A lone tryptophan, the only one in the target's sequence, marks one end of the site we are looking at. The target is the flagellar protein FliT from Bdellovibrionota, and the site runs along its helices, mixing greasy side chains with charged ones. All the structures and binding outcomes that follow are computed predictions, not experimental measurements.

Here is the target: MDKLTLLFEEFIMKAITMTEAILECDFSQGTQLDSFTENRERLLQIIEKISVQIDWNEVTDEKRADLNRQIEYIKKLDEKLLVKLQEYQATLKLEIDQTSRSRENIKGYNLNDVK

And here is the starting design, a three-helix minibinder: MAAAARAAYRSARRRARRLLRRYREEGEGDPEAKLELINALIDLYSSGFFYYFFNSFQEKYLKK

The predicted pose of the binder on its target:
């Protein structure tokens, strides 16, 4: 019906799809997260510009509720993303701690590095 | 309020990009350098900017 409302929803869906995709990525490649962050910021700016032009009084209560559910879903995806980052952070801290212990022990074991 | 959250977000993004560049140039494969980058990304996503944006949008446009 209203082209602006359809376009707005299209960009919301694009943000959802992009966020779902990054949750499936291997975080060892930090460059994907930087690109994702920049792209999502651009989508949110577009969404904001479109929303100012929409006559929200003409949008049905059913459509408002549907859009609100989609936004709540993005918020839940962002919570999962933060948890995933924190879990990866913990993995790195453990790896660093194990490497530090190995380096201290290697000074006592360097008799075997003649290869 | 929106301006302050946006400024905090932009500052955190700038730090994350600087650490990413340093990681690519000096620290690839170094878990300590990667940890610094991940810490910056956690700060970025925990800054509240995205939550603030979505909450403000819902209040302004989707509630009647």
């Amino acid at each position: 019906m209203d082209k602006l409302t359809l376009l707005f929803e299209e960009f919301i869906m694009k943000a959802i799809t992009m966020t779902e995709a990054i949750l499936e990525c291997d975080f060892s490649q930090g460059t994907q997260l930087d690109s994702f962050t920049e792209n999502r910021e651009r989508l949110l700016q577009i969404i904001e510009k479109i929303s100012v032009q929409i006559d929200w009084n003409e949008v049905t209560d059913e459509k408002r509720a549907d859009l609100n559910r989609q936004i709540e879903y993005i918020k839940k995806l962002d919570e999962k993303l933060l948890v995933k980052l924190q879990e990866y952070q913990a993995t790195l801290k453990l790896e660093i701690d194990q490497t530090s212990r190995s380096r201290e022990n290697i000074k006592g074991y360097n008799l075997n590095d003649v290869k | 309020m929106a301006a302050a959250a946006r400024a905090a977000y932009r500052s955190a993004r700038r730090r994350a990009r600087r650490l990413l560049r340093r990681y690519r140039e000096e620290g690839e494969g170094d878990p300590e350098a990667k940890l610094e980058l991940i810490n910056a990304l956690i700060d970025l996503y925990s800054s509240g900017f995205f939550y603030y944006f979505f909450n403000s949008f819902q209040e302004k446009y989707l509630k009647k």

The binder's first helix faces the target's acidic D34, E38 and E41. Its second lies along target L85, Y88, Q89 and L92, and its third reaches from target L44 past I71 to that tryptophan, W56. Each trial makes replacements in the binder and is compared with the incumbent, the best design so far.

We begin with P31W, L35Y and F54M, which together are disfavored by the calculation. On the second helix, W31 adds a contact with target L92, while Y35 keeps the leucine's partners. On the third, methionine holds target I71 and K75 but lets go of L44 and I74. Losing the ring's reach may be the cost, though the three changes cannot be separated.

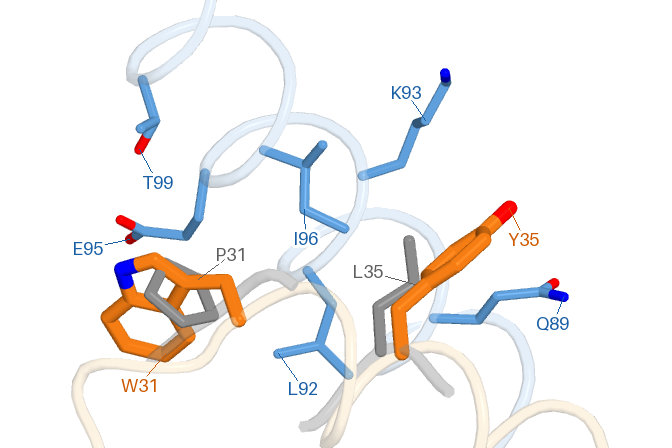
Binder L35Y and P31W beside target Q89, L92, K93, E95 and I96, with old side chains gray, new ones orange and target residues blue. The close-ups each come from a single predicted structure, whose polar contacts are dashed; the text counts only contacts that most of the models share.

The next trial combines P31E, D43T and S46K, and predicted binding stays about level. The new glutamate still touches target I96 but brings its negative charge near target E95. Binder position 43 has no steady partner either way, and K46 lies against target L82 as serine did. We keep the starting design.

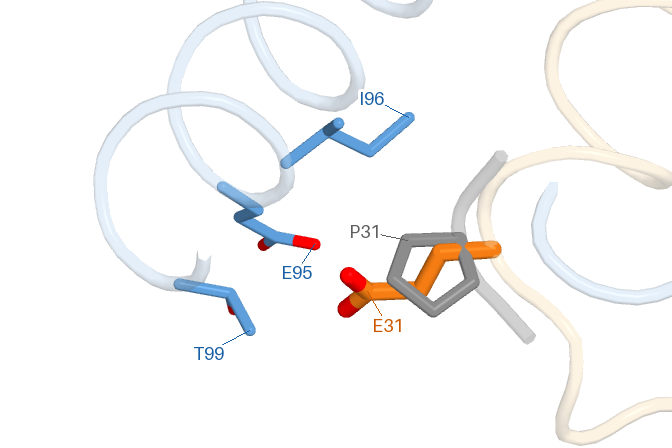
Binder P31E near target E95, I96 and T99.

Now take F53I, which is predicted to be harmless. Phenylalanine rests on target L44 and E48, whereas isoleucine makes no lasting contact. That suggests this third-helix ring contributes little, but there is no gain to carry forward.

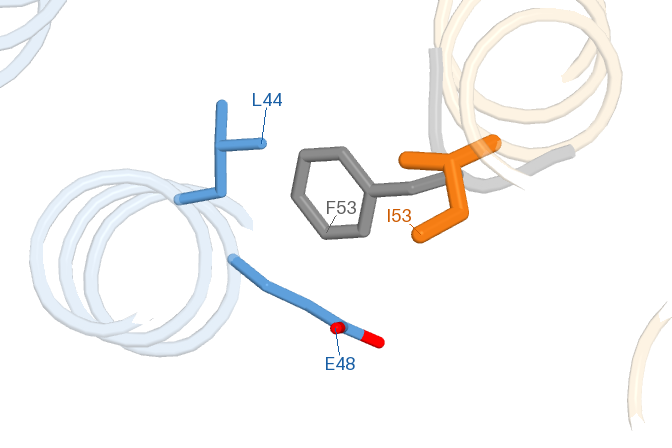
Binder F53I with target L44 and E48.

R17H, on the first helix, also leaves the calculation essentially unmoved. Arginine forms salt bridges with target D34 and E38, and histidine merely leans on E38. A likely explanation is that salt bridges near solvent earn little, since water serves those charges well.

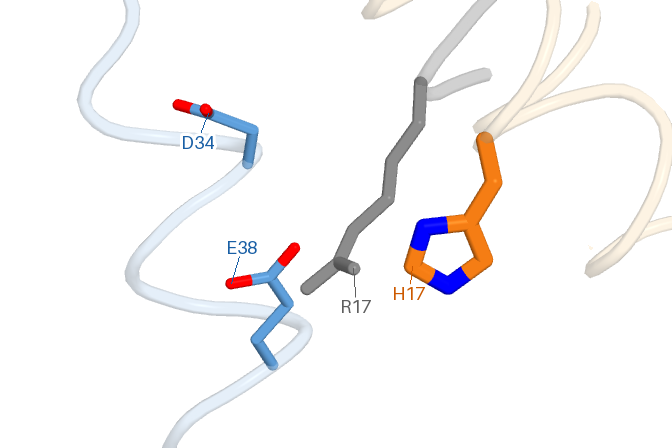
Binder R17H facing target D34 and E38.

With R17N, N39L and Y61V, the design is less likely to bind, by the model. Asparagine only grazes target E38, leucine cannot make the hydrogen bond to target Q89, and valine keeps target W56 but loses S51. Since the salt bridges at binder position 17 have just appeared dispensable, suspicion leans toward the other two replacements, without settling on either.

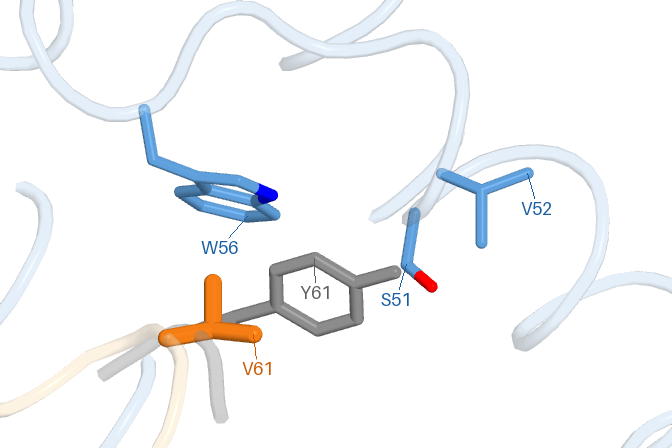
Binder Y61V beside target S51, V52 and W56.

E32Q makes no real difference to predicted binding. Its contact with target I96 becomes fainter, and binder L35 slips off target Q89. The charge at this end of the second helix seems to matter little, and the starting design remains the incumbent.

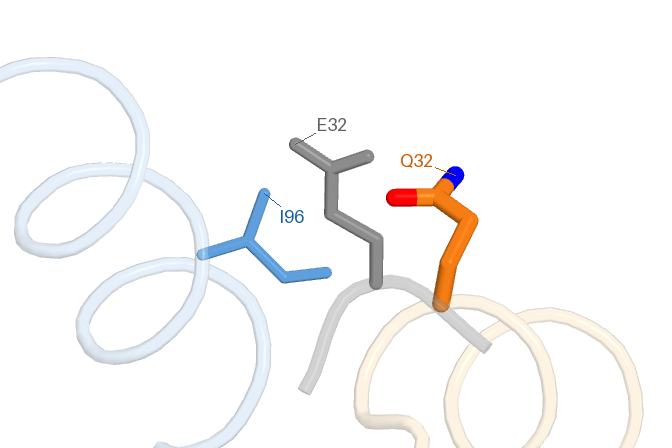
Binder E32Q next to target I96.

Then comes L20A, which is predicted to strengthen binding. Leucine on the first helix touches target G30, T31 and D34, while alanine touches only D34. But look at binder R13: it gains a salt bridge to D34, a hydrogen bond to that residue's backbone, and packing against target T37. Removing bulk plausibly lets the helix settle into a better position. This becomes our incumbent.

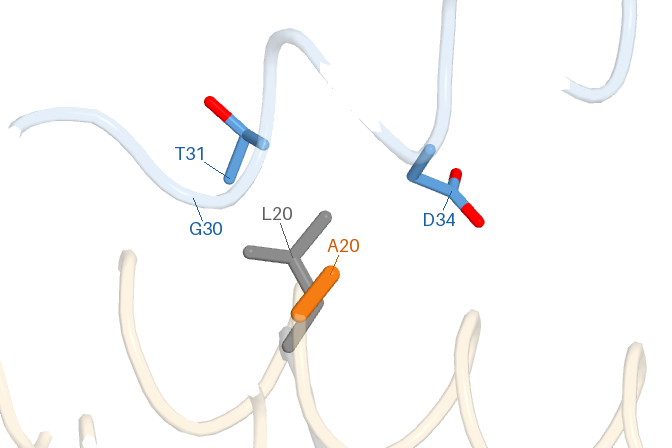
Binder L20A opposite target G30, T31 and D34.

We try F54W, and the calculation has no clear preference. Tryptophan keeps target L44, I71, I74 and K75 and reaches I12 and I47 as well. The pocket appears to have room for a larger ring, yet touching more residues brings no predicted benefit, so phenylalanine stays.

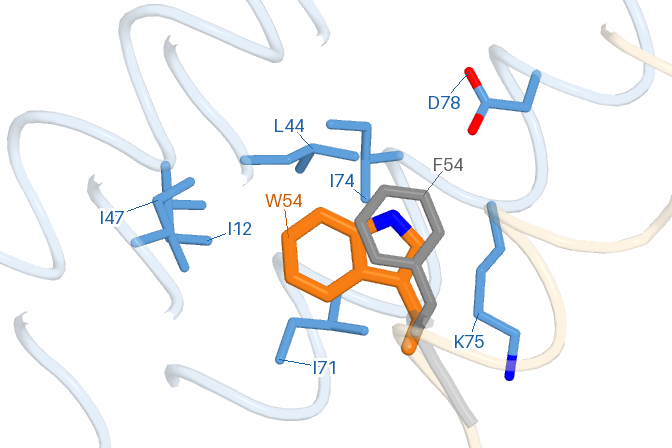
Binder F54W among target I12, L44, I47, I71, I74 and K75.

Together, R13L, L35I and I38S are predicted to destabilize the complex severely. Leucine cannot make the arginine's salt bridges to target D34, E38 and E41. Isoleucine at 35 loses target Q89. Serine at 38 hydrogen bonds to Q89 but abandons target Y88 and L92, and binder K34 also comes away from Y88. A charged anchor and a hydrophobic one disappear at once, and either could account for much of the damage.

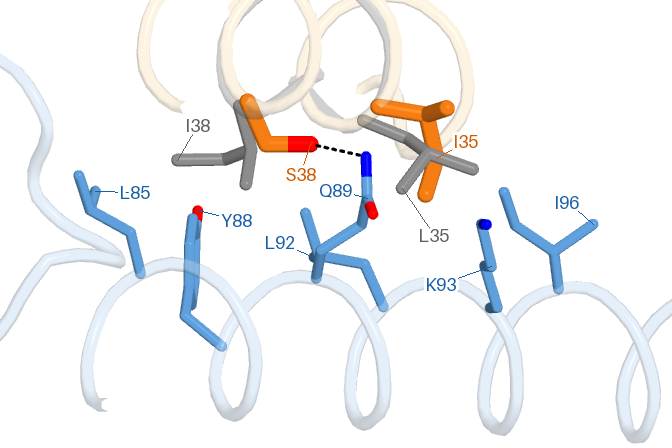
Binder L35I and I38S along target L85, Y88, Q89, L92, K93 and I96.

The pair K34L and I42V, both on the second helix, is favored by the calculation. Lysine's hydrogen bonds to target Y88 and the backbone of S28 give way to leucine packing against S28, Y88 and L92. Valine keeps target L85 and Q89 while releasing Q86, and binder I38 gains L85. Perhaps this patch prefers a snug nonpolar surface to a partly buried charge, although we cannot divide the credit. Both replacements join L20A in the incumbent.

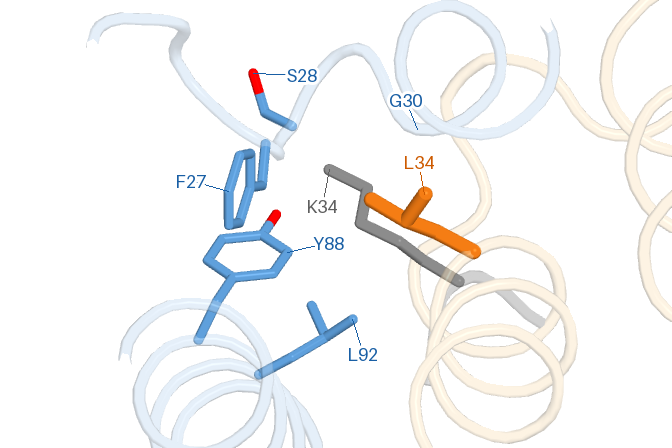
Binder K34L with target F27, S28, G30, Y88 and L92.

On this new background we revisit F54W, and again it is predicted to be neutral. The larger ring adds target I12 to the phenylalanine's partners, while binder R13 loses its salt bridge to target E38. Either aromatic seems to serve, and we retain F54.

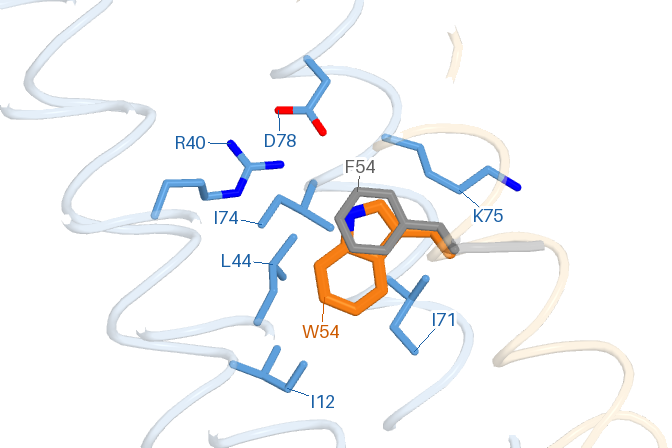
Binder F54W surrounded by target I12, R40, L44, I71, I74 and K75.

Y9F with F50Y leaves the predicted stability of the complex about where it was. Removing the hydroxyl at binder position 9 costs a hydrogen bond to target E41, though the ring still lies against it. Adding one at position 50 finds no new partner, and that ring stays on target L44. Neither hydroxyl looks decisive, and the incumbent stands.

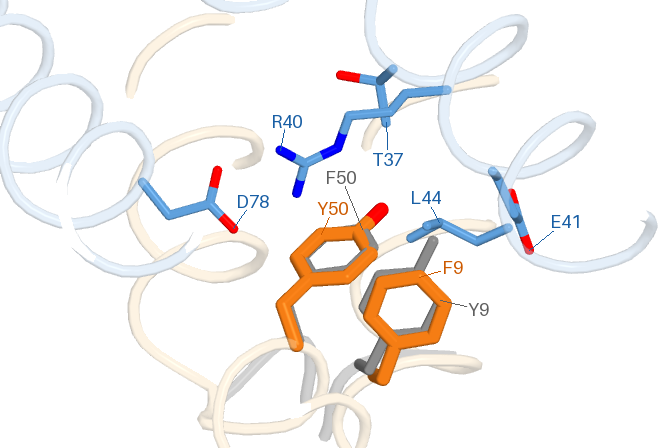
Binder F50Y and Y9F near target T37, R40, E41 and L44.

Next are I38L, V42Y and L44Y, a combination predicted to weaken binding. Tyrosine at 42 adds target L82 and a hydrogen bond to Q86, while tyrosine at 44 touches target T37 as before. However, leucine at 38 retains only target L85, losing Y88, Q89 and L92, and binder L34 loses Y88 too. The added bulk or the altered branching may be spoiling the second helix's fit.

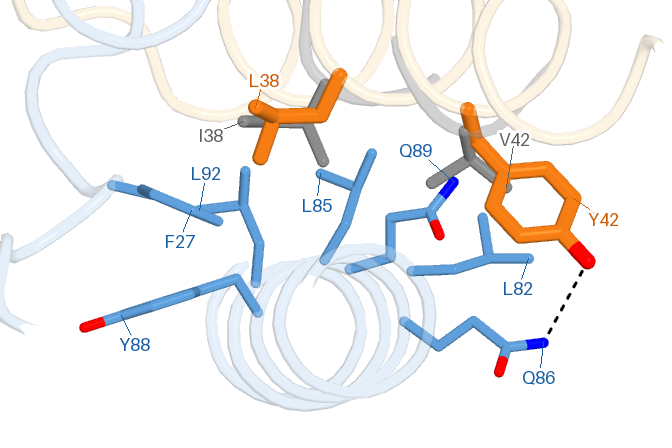
Binder I38L and V42Y against target L82, L85, Q86, Y88, Q89 and L92.

On the third helix, Y51R, N55S and F57L are jointly predicted to stabilize the complex. Arginine trades tyrosine's packing on target K75 for a salt bridge with E79. Serine preserves the hydrogen bond to K75. Leucine stays on target F8 and exchanges S51 for I71, a more natural partner for a greasy side chain. Any of these could help, and all three enter the incumbent.

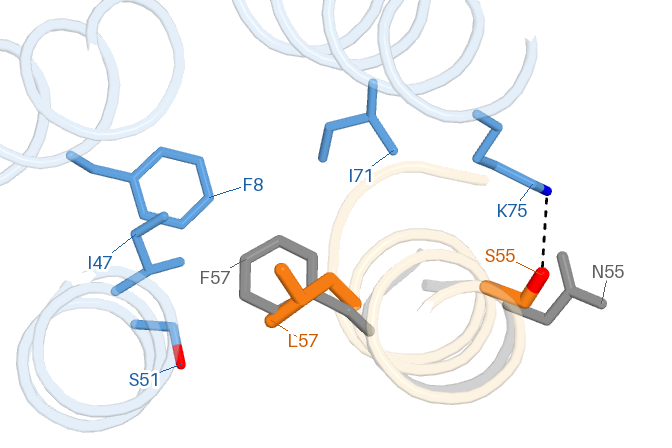
Binder F57L and N55S with target F8, I47, S51, I71 and K75.

S46E is predicted to be neither helpful nor harmful. Serine only brushes target L82 and Q86, whereas glutamate lies against L82 and hydrogen bonds to Q86. Lysine was tolerated here too, in a combined trial, so this position seems indifferent to charge. Serine stays.

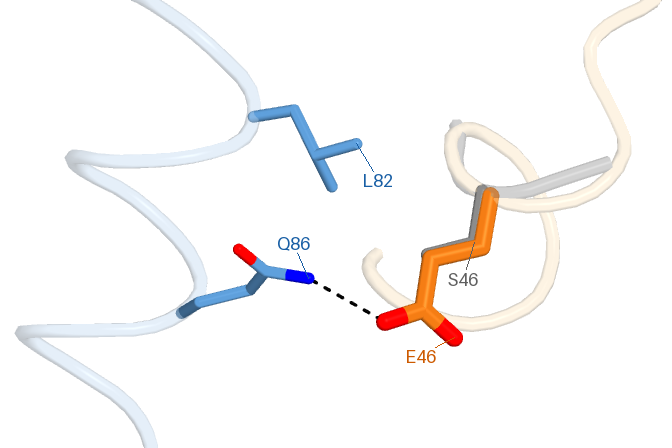
Binder S46E beside target L82 and Q86.

With N39Q, the model finds the design about equally likely to bind. The longer amide makes the same hydrogen bond to target Q89, so the chemistry is conserved and we keep asparagine.

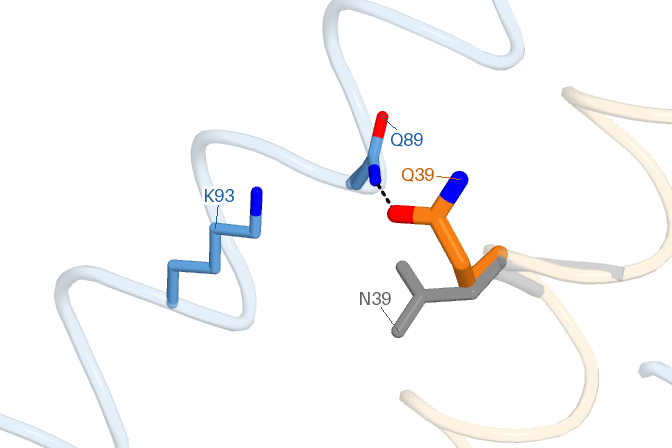
Binder N39Q near target Q89 and K93.

L44V, on the binder's second helix, is predicted to be helpful. Both side chains make only glancing contact with target T37, so the direct contacts do not explain the gain. Nearby, binder Y45 picks up target L33 and binder S46 settles on target L82; farther off, binder K64 no longer sits close to the like-charged target R64. A small repositioning may be responsible. Valine goes into the incumbent.

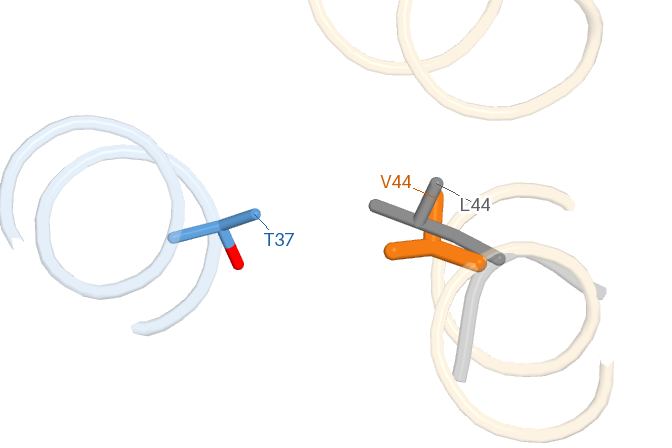
Binder L44V next to target T37.

For N39S, the calculation shows no appreciable change. Serine hydrogen bonds to target Q89, as asparagine and glutamine do. The length of the polar side chain appears unimportant, and the incumbent holds.

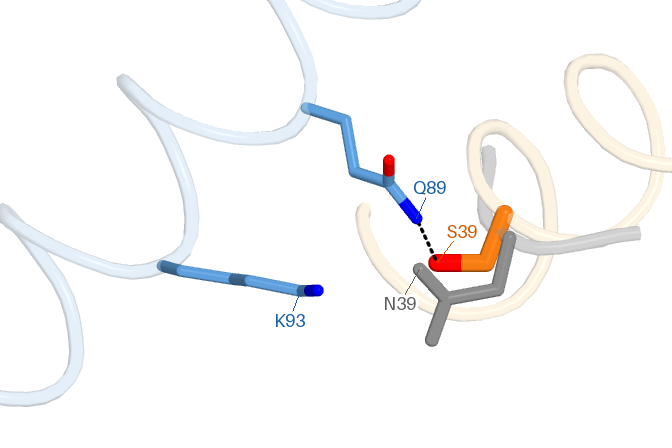
Binder N39S near target Q89 and K93.

The best design overall therefore carries L20A, K34L, I42V, L44V, Y51R, N55S and F57L. The calculation favors it by a wide margin over the start, and its predicted interface is a confident one.

Here is its sequence: MAAAARAAYRSARRRARRLARRYREEGEGDPEALLELINALVDVYSSGFFRYFFSSLQEKYLKK

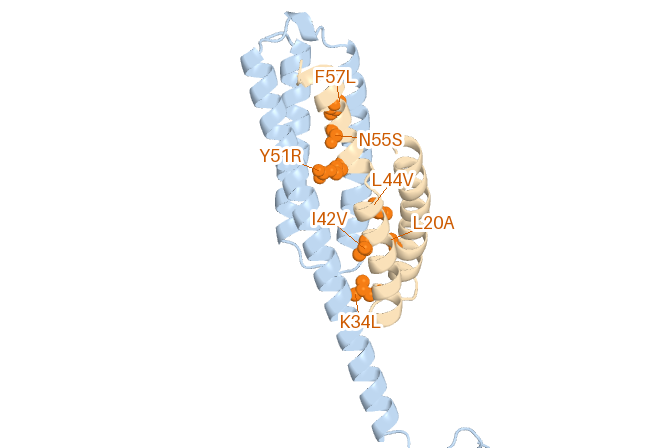
The whole final complex, with the target pale blue, the binder pale orange and side chains that differ from the start as orange spheres.

So what does this target want, according to the predictions? On the binder's first helix, they favor a small residue at 20 and keeping arginine at 13, opposite the target's acidic D34, E38 and E41. On the second, they favor compact hydrophobic side chains, L34, L35, I38 and V42, against the target's stretch from L85 to I96, with valine at 44 and a hydrogen-bonding residue at 39 for target Q89. On the third, they favor an aromatic at 54 for the pocket around target L44, I71 and I74, and the combination of R51, S55 and L57, facing target E79, K75 and F8 respectively. Binder Y45, Q58 and L62 also make broad contacts, but were never varied.

The predictions argue against combinations that strip away R13, disturb I38, put tyrosines at 42 and 44, or trim the rings at 54 and 61, with the caution that none of these changes was tested alone. Nor do they reward extra contacts for their own sake, as tryptophan at 54 and glutamate at 46 show. What they favor is a close fit, and against this target that often comes with a smaller side chain.